The target was a STAS domain-containing protein from Desulfobacteraceae.

Target sequence: MEIIQENTKGVEIFSVKGSLDSNTSTEFETRIYAALESGQRKLILNLEDLEYISSAGIRVMLKTTKDLKRMEGTVVLCALQDYVKEVFDIAGFDGYLNIEKSLEEAMVKI

Starting nanobody, numbered sequentially rather than by an antibody scheme: QVQLVESGGGLVQPGRSLRLSCAASGYTLSEFVMAWYRQAPGKQRELVASILDEEFINYADSVKGRFTISRDNGKNTVYLQMNSLKPEDTAVYYCNVAQLNYWGQGTQVTVSS

Folding the sequences together gives this model.
């Protein structure tokens, strides 16, 4: 798993490559919450290169969405590959998350 | 090899309760999002409930407050407690493993006077 983190115009962008399993999801969560602790409130999770997601990875995304709503911030997920999108659709979590087709669309919405 | 076996269905009167079970072999269910779907005759399958963990549970509006999804990781089993059953709950109920898109064979629930 590789995470590239950058900030553009006050938006913190996390680009995740590979797989979010139990171990890698912990590292991902740690980086997200470090950004929240530093004051970031607008996050984009670019999942273009994410090929697999475990329950632990899904939990991080749901928890981040929930916590940012409480903080009057926003997280947007974008560019989901077909497999990952299907998992969210089957589980009924797609209505719980802010999902856009591309990074460009996520930047417009955020 | 993963196998999902649903059980606990039956014929009951309106207002009664049933508890469905979905037992898995071959994989540890705690690593997956588990769901219950149902399909009535002539209708498409619809989501009833899904569970990632105790904090993240989703219910269809038609069953909120009456149905409870849960899991017992020690028994590798997912449950659906169905209270205050209504005739419109009549359907075949299916267990599903979201990440694998695996489905059980289903268990019939019939609610009738």
């Amino acid at each position: 798993m590789e995470i590239i983190q950058e900030n553009t115009k006050g938006v913190e962008i996390f680009s995740v490559k590979g797989s979010l399993d139990s171990n890698t999801s912990t590292e991902f969560e740690t980086r997200i919450y470090a950004a929240l602790e530093s004051g970031q409130r607008k996050l984009i999770l670019n999942l273009e290169d994410l090929e697999y997601i475990s329950s632990a990875g899904i939990r991080v995304m749901l928890k981040t969405t929930k916590d940012l709503k409480r903080m009057e911030g926003t997280v947007v997920l974008c560019a989901l590959q077909d497999y990952v999108k299907e998992v969210f659709d089957i589980a009924g979590f797609d209505g719980y998350l802010n999902i856009e087709k591309s990074l460009e669309e996520a930047m417009v919405k955020i | 090899q993963v196998q999902l076996v649903e059980s606990g269905g039956g014929l009951v009167q309106p207002g009664r309760s049933l508890r469905l079970s979905c037992a898995a072999s071959g994989y540890t269910l705690s690593e997956f999002v588990m769901a219950w779907y149902r399909q009535a005759p002539g209708k498409q399958r619809e989501l009833v409930a899904s569970i990632l963990d105790e904090e993240f549970i989703n219910y269809a509006d038609s069953v909120k407050g009456r149905f409870t999804i849960s899991r017992d990781n020690g028994k590798n089993t997912v449950y659906l407690q169905m209270n205050s059953l209504k005739p419109e709950d009549t359907a075949v109920y299916y267990c599903n493993v979201a990440q694998l898109n695996y489905w059980g064979q289903g268990t019939q629930v019939t609610v009738s006077s």

All structures here were modeled, so every effect on binding is a prediction rather than a measurement.

## Mutant 1: V33E

The CDR1 swap V33E gave a predicted loss. Valine had rested against target A91 and F93 while its backbone hydrogen-bonded to target S55. Glutamate kept the packing, but binder positions 32, 33 and 99 all lost hydrogen bonds to S55. A charged group was probably costly beside this nonpolar patch. The starting design remained the parent.

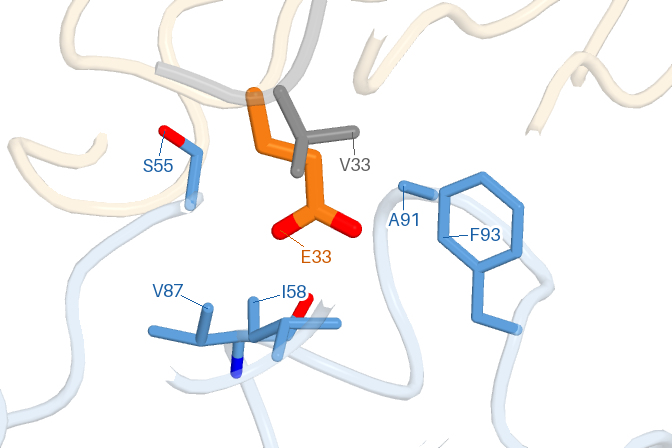
V33E near target S55, A91 and F93, with the old side chain gray, the new one orange and target residues blue. Throughout, dashed lines are the polar contacts of just the one model drawn; only those that persist from model to model count as bonds in the text.

## Mutant 2: S30R, S50Y, L52F, N101T

Combining S30R, S50Y, L52F and N101T produced a large predicted loss. In the parent, S50 hydrogen-bonded to the backbone of target A91, L52 lay against target I58, R59 and F93, and N101 touched target I90. The mutant could not be placed reliably, leaving its contacts unknown. The new rings may have crowded CDR2, but no single swap could be blamed.

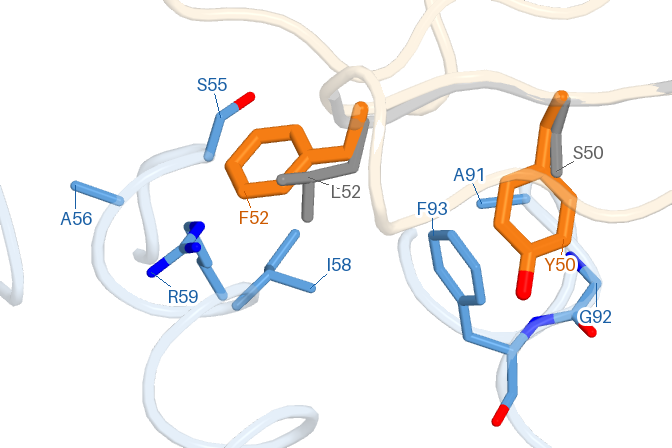
L52F and S50Y laid onto the parent's pose, near target I58, R59, A91 and F93.

## Mutant 3: E55K, F56Y, N96S, Q99N

A predicted loss followed E55K, F56Y, N96S and Q99N. Binder E55 had formed salt bridges with target R59 and K66, whereas lysine found no stable partner. Binder Y56 still packed against the target, and N99 hydrogen-bonded to the backbone of target I53 in place of target S55. Reversing a charge beside basic residues was a plausible cause, though it was not tested alone.

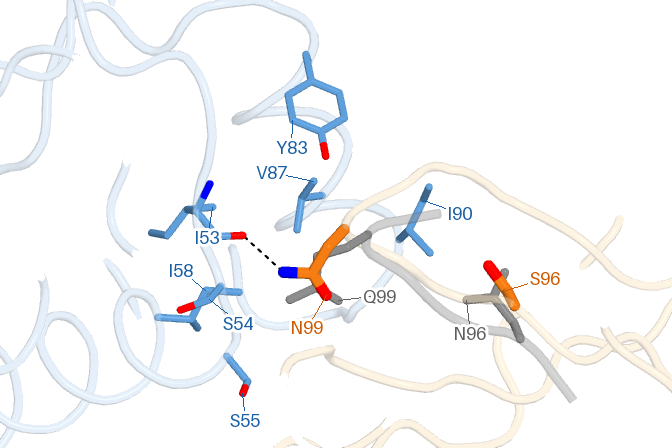
Q99N and N96S with target I53, S55, Y83, V87 and I90.

## Mutant 4: D53F

D53F in CDR2 left predicted binding about the same. Aspartate's salt bridge to target R59 gave way to ring packing against target S55, A56 and R59, and binder E55 lost its bridge to target K66. The added packing may have offset the missing charge pairs. The parent kept D53.

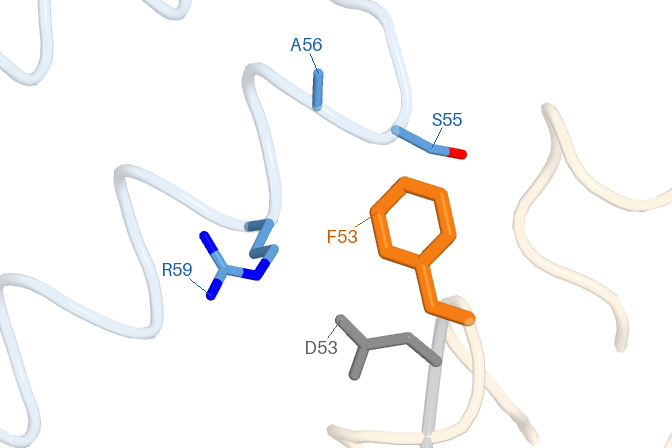
D53F beside target S55, A56 and R59.

## Mutant 5: S30W, S50I, F56I, N101T

Together, S30W, S50I, F56I and N101T led to a large predicted loss. No dependable bound structure emerged, so only the parent offered clues. S50I removed the hydroxyl that had bonded to the backbone of target A91, and F56I removed the ring covering target R59, L62 and K63. Either could have mattered, as could the other swaps.

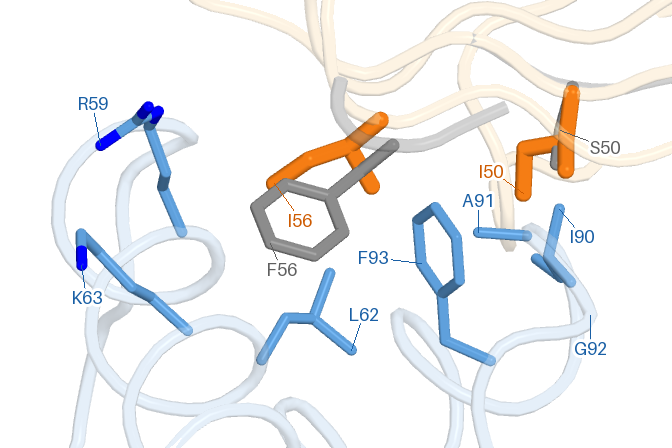
F56I and S50I laid onto the parent's pose, near target R59, L62, K63 and A91.

## Mutant 6: A98P

The CDR3 swap A98P was predicted to be neutral. Alanine had only grazed target V87, I90 and A91, while proline packed against the latter two. Meanwhile, binder V33 lost its contact with target A91 and its backbone hydrogen bond to target S55. These changes seemed to cancel, and the swap was not kept.

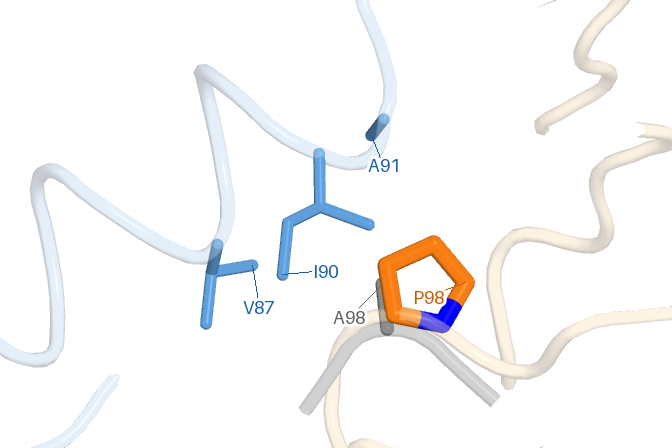
A98P next to target V87, I90 and A91.

## Mutant 7: L52V

L52V in CDR2 brought a predicted gain. The shorter valine retained leucine's contacts with target I58, R59 and F93 and also met target S55. Nearby, binder S30 gained a backbone hydrogen bond to S55 as binder F32 and V33 lost theirs, and binder D53 now packed against target R59. A smaller side chain may have let the loops settle more comfortably on the target helix. This mutant became the parent.

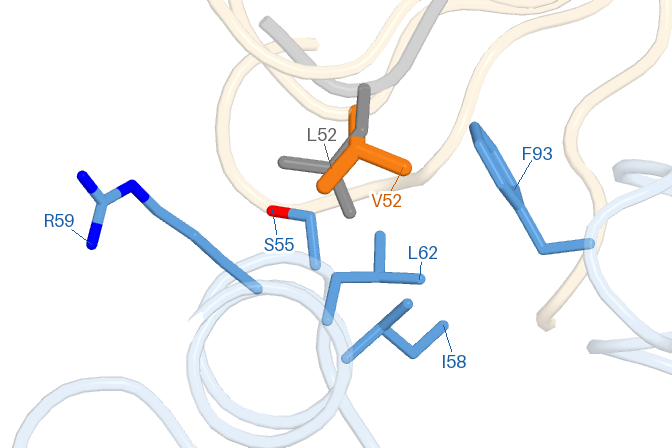
L52V among target S55, I58, R59, L62 and F93.

## Mutant 8: F56Y

Against the new parent, F56Y made no appreciable predicted difference. The CDR2 ring still lay across target R59, L62 and K63, although it no longer reached target K66 or F93, and binder E55 lost its salt bridge to K66. Either ring apparently suited the leucine and the aliphatic stems of the basic residues. F56 stayed.

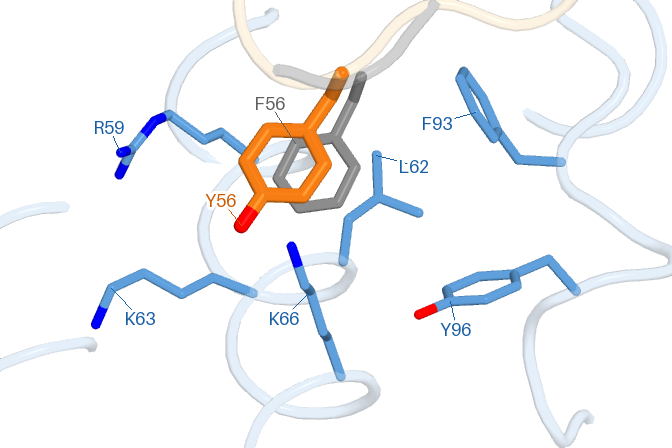
F56Y with target R59, L62, K63, K66 and F93.

## Mutant 9: S30G

Predicted binding held steady with S30G. This CDR1 position hydrogen-bonded to target S55 through its backbone, and glycine did the same, suggesting that the side chain was dispensable. Binder N58 picked up a hydrogen bond to the backbone of target A91 without evident benefit. The parent was unchanged.

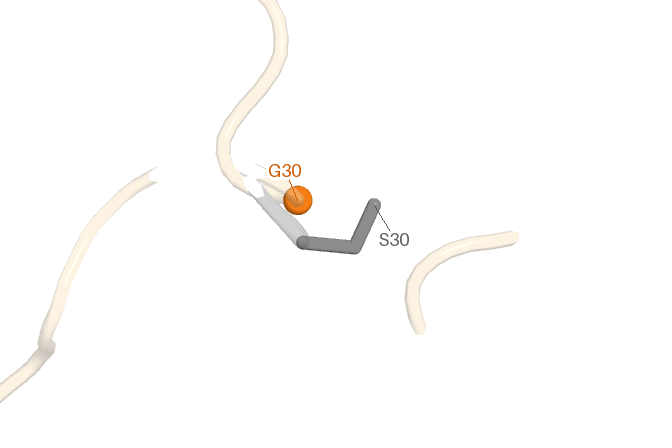
S30G, with no target residue close enough to be drawn.

## Mutant 10: I57L

I57L yielded neither a predicted gain nor a loss. Both isomers merely brushed target F93, so reshaping this CDR2 side chain probably mattered little to the interface. The bond from binder N58 to the backbone of target A91 appeared here too. The swap was set aside.

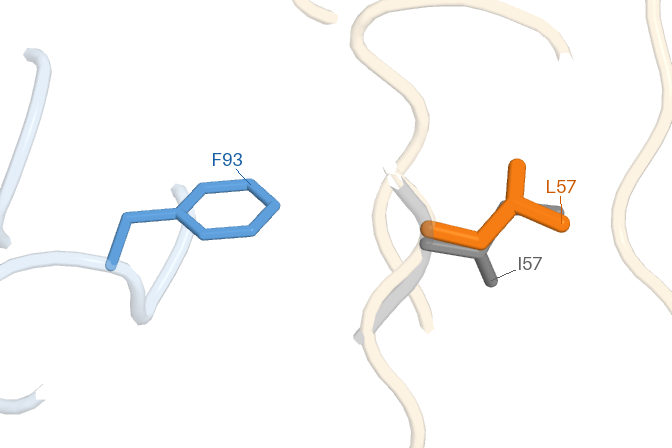
I57L near target F93.

## Mutant 11: V52W

V52W caused a large predicted loss. Tryptophan touched the same target residues as valine, S55, I58, R59 and F93, but the nanobody shifted on the target. Binder S30 and E31 lost backbone hydrogen bonds to target S55, and binder V33 no longer packed against it. The indole was probably too bulky for the space and displaced CDR1. Valine was retained.

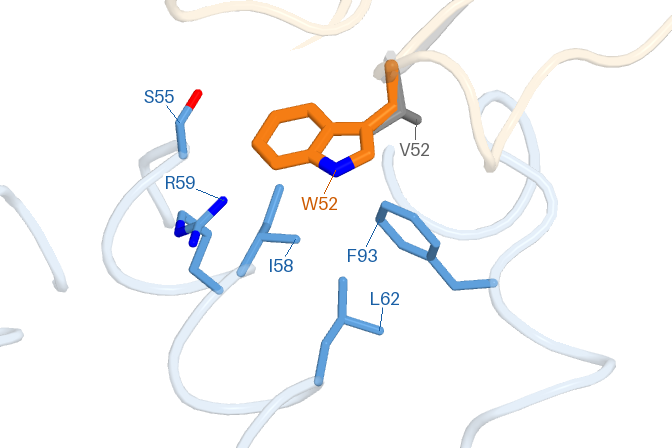
V52W near target S55, I58, R59 and F93, with the old binder laid onto the new pose.

## Mutant 12: E55P, N58Q, N96Y, A98G

The mutant carrying E55P, N58Q, N96Y and A98G showed a predicted loss. Proline gave up the salt bridges to target R59 and K66, and glutamine lacked asparagine's hydrogen bond to the backbone of target G92. In CDR3, Y96 gained packing against target I90 while G98 largely surrendered it. The missing salt bridges may have contributed, but the effects could not be separated.

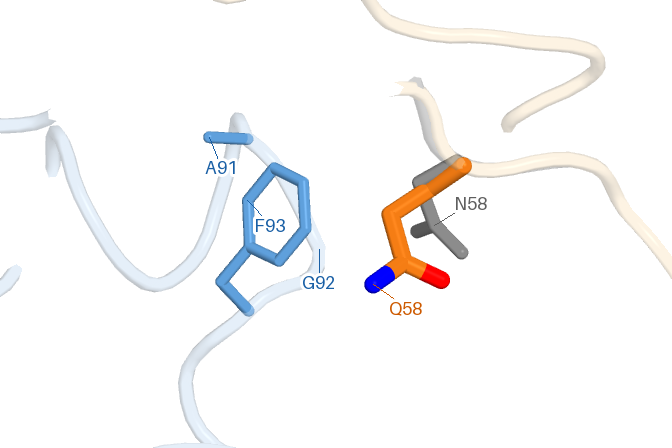
N58Q beside target A91, G92 and F93.

## Mutant 13: V52A

With V52A, predicted binding was essentially unchanged. Alanine kept only the contact with target F93, and binder E55 lost its salt bridge to target R59. In possible compensation, binder N58 formed hydrogen bonds to target Y96 and the backbone of target A91. Position 52 seemed to tolerate trimming far better than enlargement. The parent kept valine.

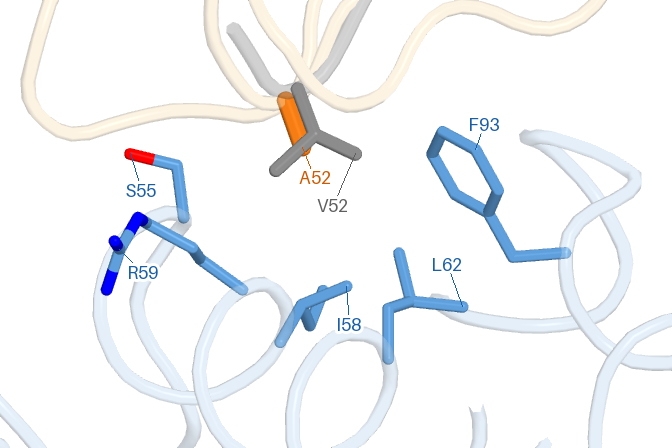
V52A among target S55, I58, R59 and F93.

## Mutant 14: V52Q, E55W, F56M, Q99I

A large predicted loss came from V52Q, E55W, F56M and Q99I. The mutant's placement was too uncertain to show new contacts. Judging from the parent, the swaps put a polar amide beside target I58 and F93, removed the acid paired with target R59 and K66, and took the ring off target L62. They also eliminated the side chain bonded to the backbone of target I53. Any of these could have contributed.

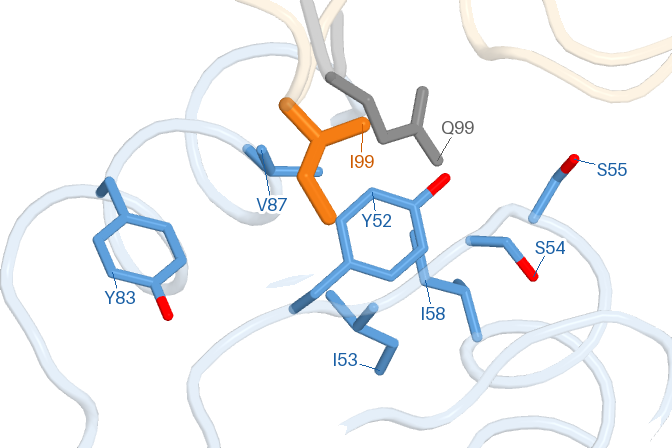
Q99I with target Y52, I53, Y83 and V87.

## Mutant 15: Q99Y

Q99Y in CDR3 resulted in a predicted loss. Like glutamine, tyrosine packed against target Y52 and V87 and hydrogen-bonded to the backbone of target I53. However, its backbone hydrogen bond to target Y83 gave way to packing, and binder A98 came off target I90. Fitting the rigid ring may have pulled the loop out of position. Q99 remained.

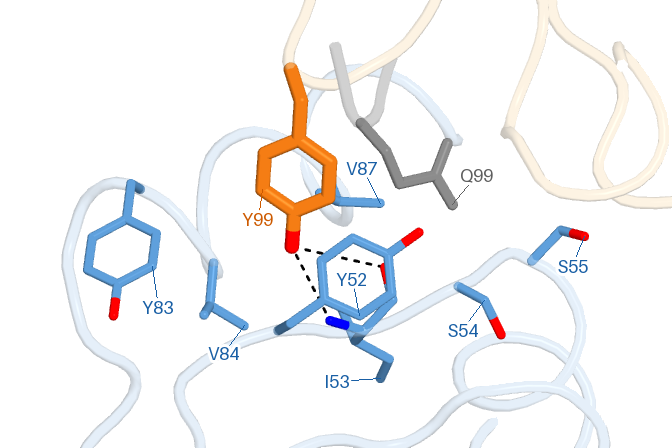
Q99Y near target Y52, I53, Y83 and V87.

## Mutant 16: N58F

The CDR2 swap N58F delivered a predicted gain. Asparagine had hydrogen-bonded to the backbone of target G92 and touched target F93. Phenylalanine gave up that bond and spread across target L62, F93 and Y96. Covering this hydrophobic patch was probably worth more than a hydrogen bond for which water could compete. The mutant, carrying L52V and N58F, became the parent.

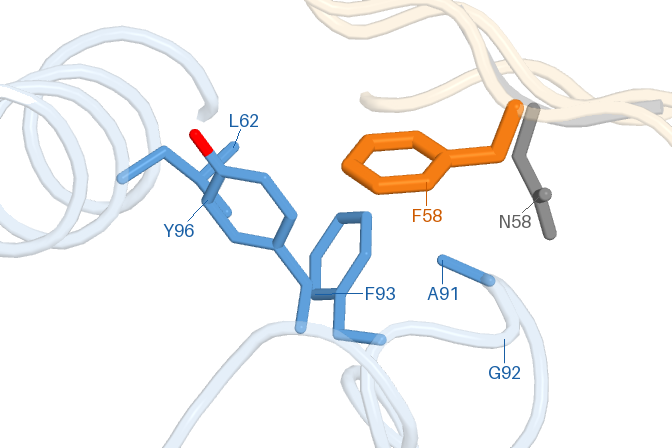
N58F with target L62, G92, F93 and Y96.

## Mutant 17: F32L, S50N, F56W, N96Y

Introducing F32L, S50N, F56W and N96Y gave a large predicted loss. Binder N50 bonded to the backbone of target I90 instead of A91, and framework Y37 lost its own hydrogen bond to I90. Binder S30 and V33 lost contacts with target S55, although binder L32 gained a backbone bond to it. Binder W56 kept most of the old ring's contacts, and Y96 in CDR3 reached target E86 and I90. Disrupted bonding around position 50 may have outweighed these additions, but that swap was not isolated. None was kept.

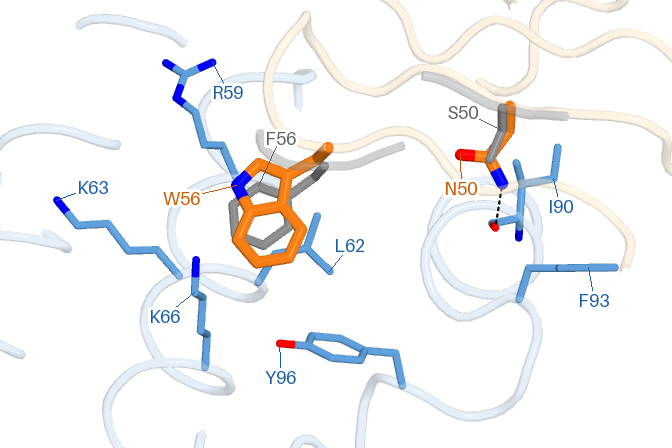
F56W and S50N with target R59, L62, K66, I90 and Y96.

## Mutant 18: S30V, I57T, N96S, N101I

S30V, I57T, N96S and N101I together produced a predicted gain. Binder N101 had touched only target I90, whereas isoleucine also reached target Y83 and E86, and framework W103 joined in against I90. Binder V30 kept the backbone bond to target S55, while T57 and S96 made little or no contact. Broader nonpolar packing from CDR3 was the likeliest explanation, though N101I was never tested alone. All four swaps were carried forward.

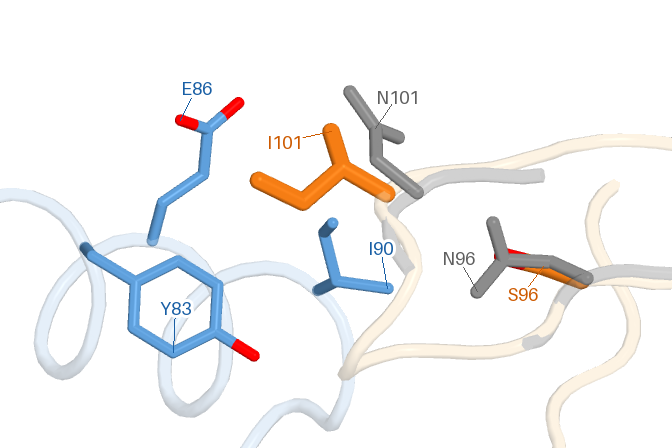
N101I and N96S beside target Y83, E86 and I90.

## What the predictions favored

The best design combined S30V, L52V, I57T, N58F, N96S and N101I, for a large predicted gain over the starting nanobody and a confidently modeled interface.

Final sequence: QVQLVESGGGLVQPGRSLRLSCAASGYTLVEFVMAWYRQAPGKQRELVASIVDEEFTFYADSVKGRFTISRDNGKNTVYLQMNSLKPEDTAVYYCSVAQLIYWGQGTQVTVSS

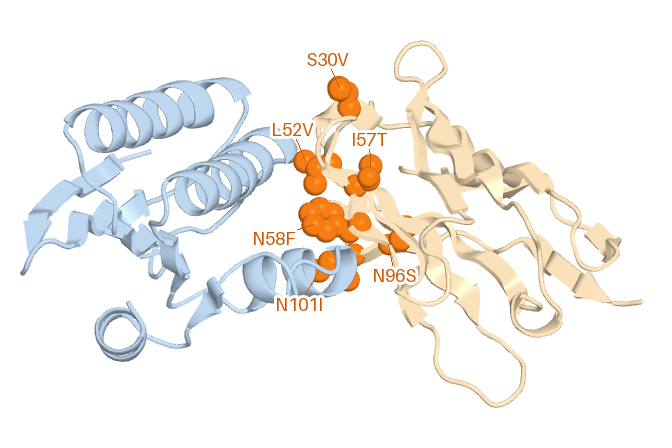
The whole final complex, with the target pale blue, the binder pale orange and side chains that differ from the start as orange spheres.

The clearest preferences lay in CDR2. The predictions favored a small nonpolar residue at binder position 52, valine or alanine, and phenylalanine at 58 to cover target L62, F93 and Y96. Either phenylalanine or tyrosine served at binder position 56. Acids at 53 and 55 complemented the basic patch of target R59 and K66, although position 53 also accepted phenylalanine.

In CDR3, the models favored glutamine at 99, bonded to target I53 and Y83, and less certainly isoleucine at 101 against target I90. CDR1 held target S55 largely through backbone bonds, leaving binder position 30 fairly free, while nonpolar V33 met target F93. The hydroxyls of binder Y37 and S50 bonded to the target backbone at I90 and A91.

The predictions argued against an acid at binder position 33, tryptophan at 52 and tyrosine at 99. Every mutant that replaced binder S50 or E55 also showed a predicted loss, always alongside other swaps, so the cautious choice was to keep a small hydroxyl side chain at 50 and a negative charge at 55.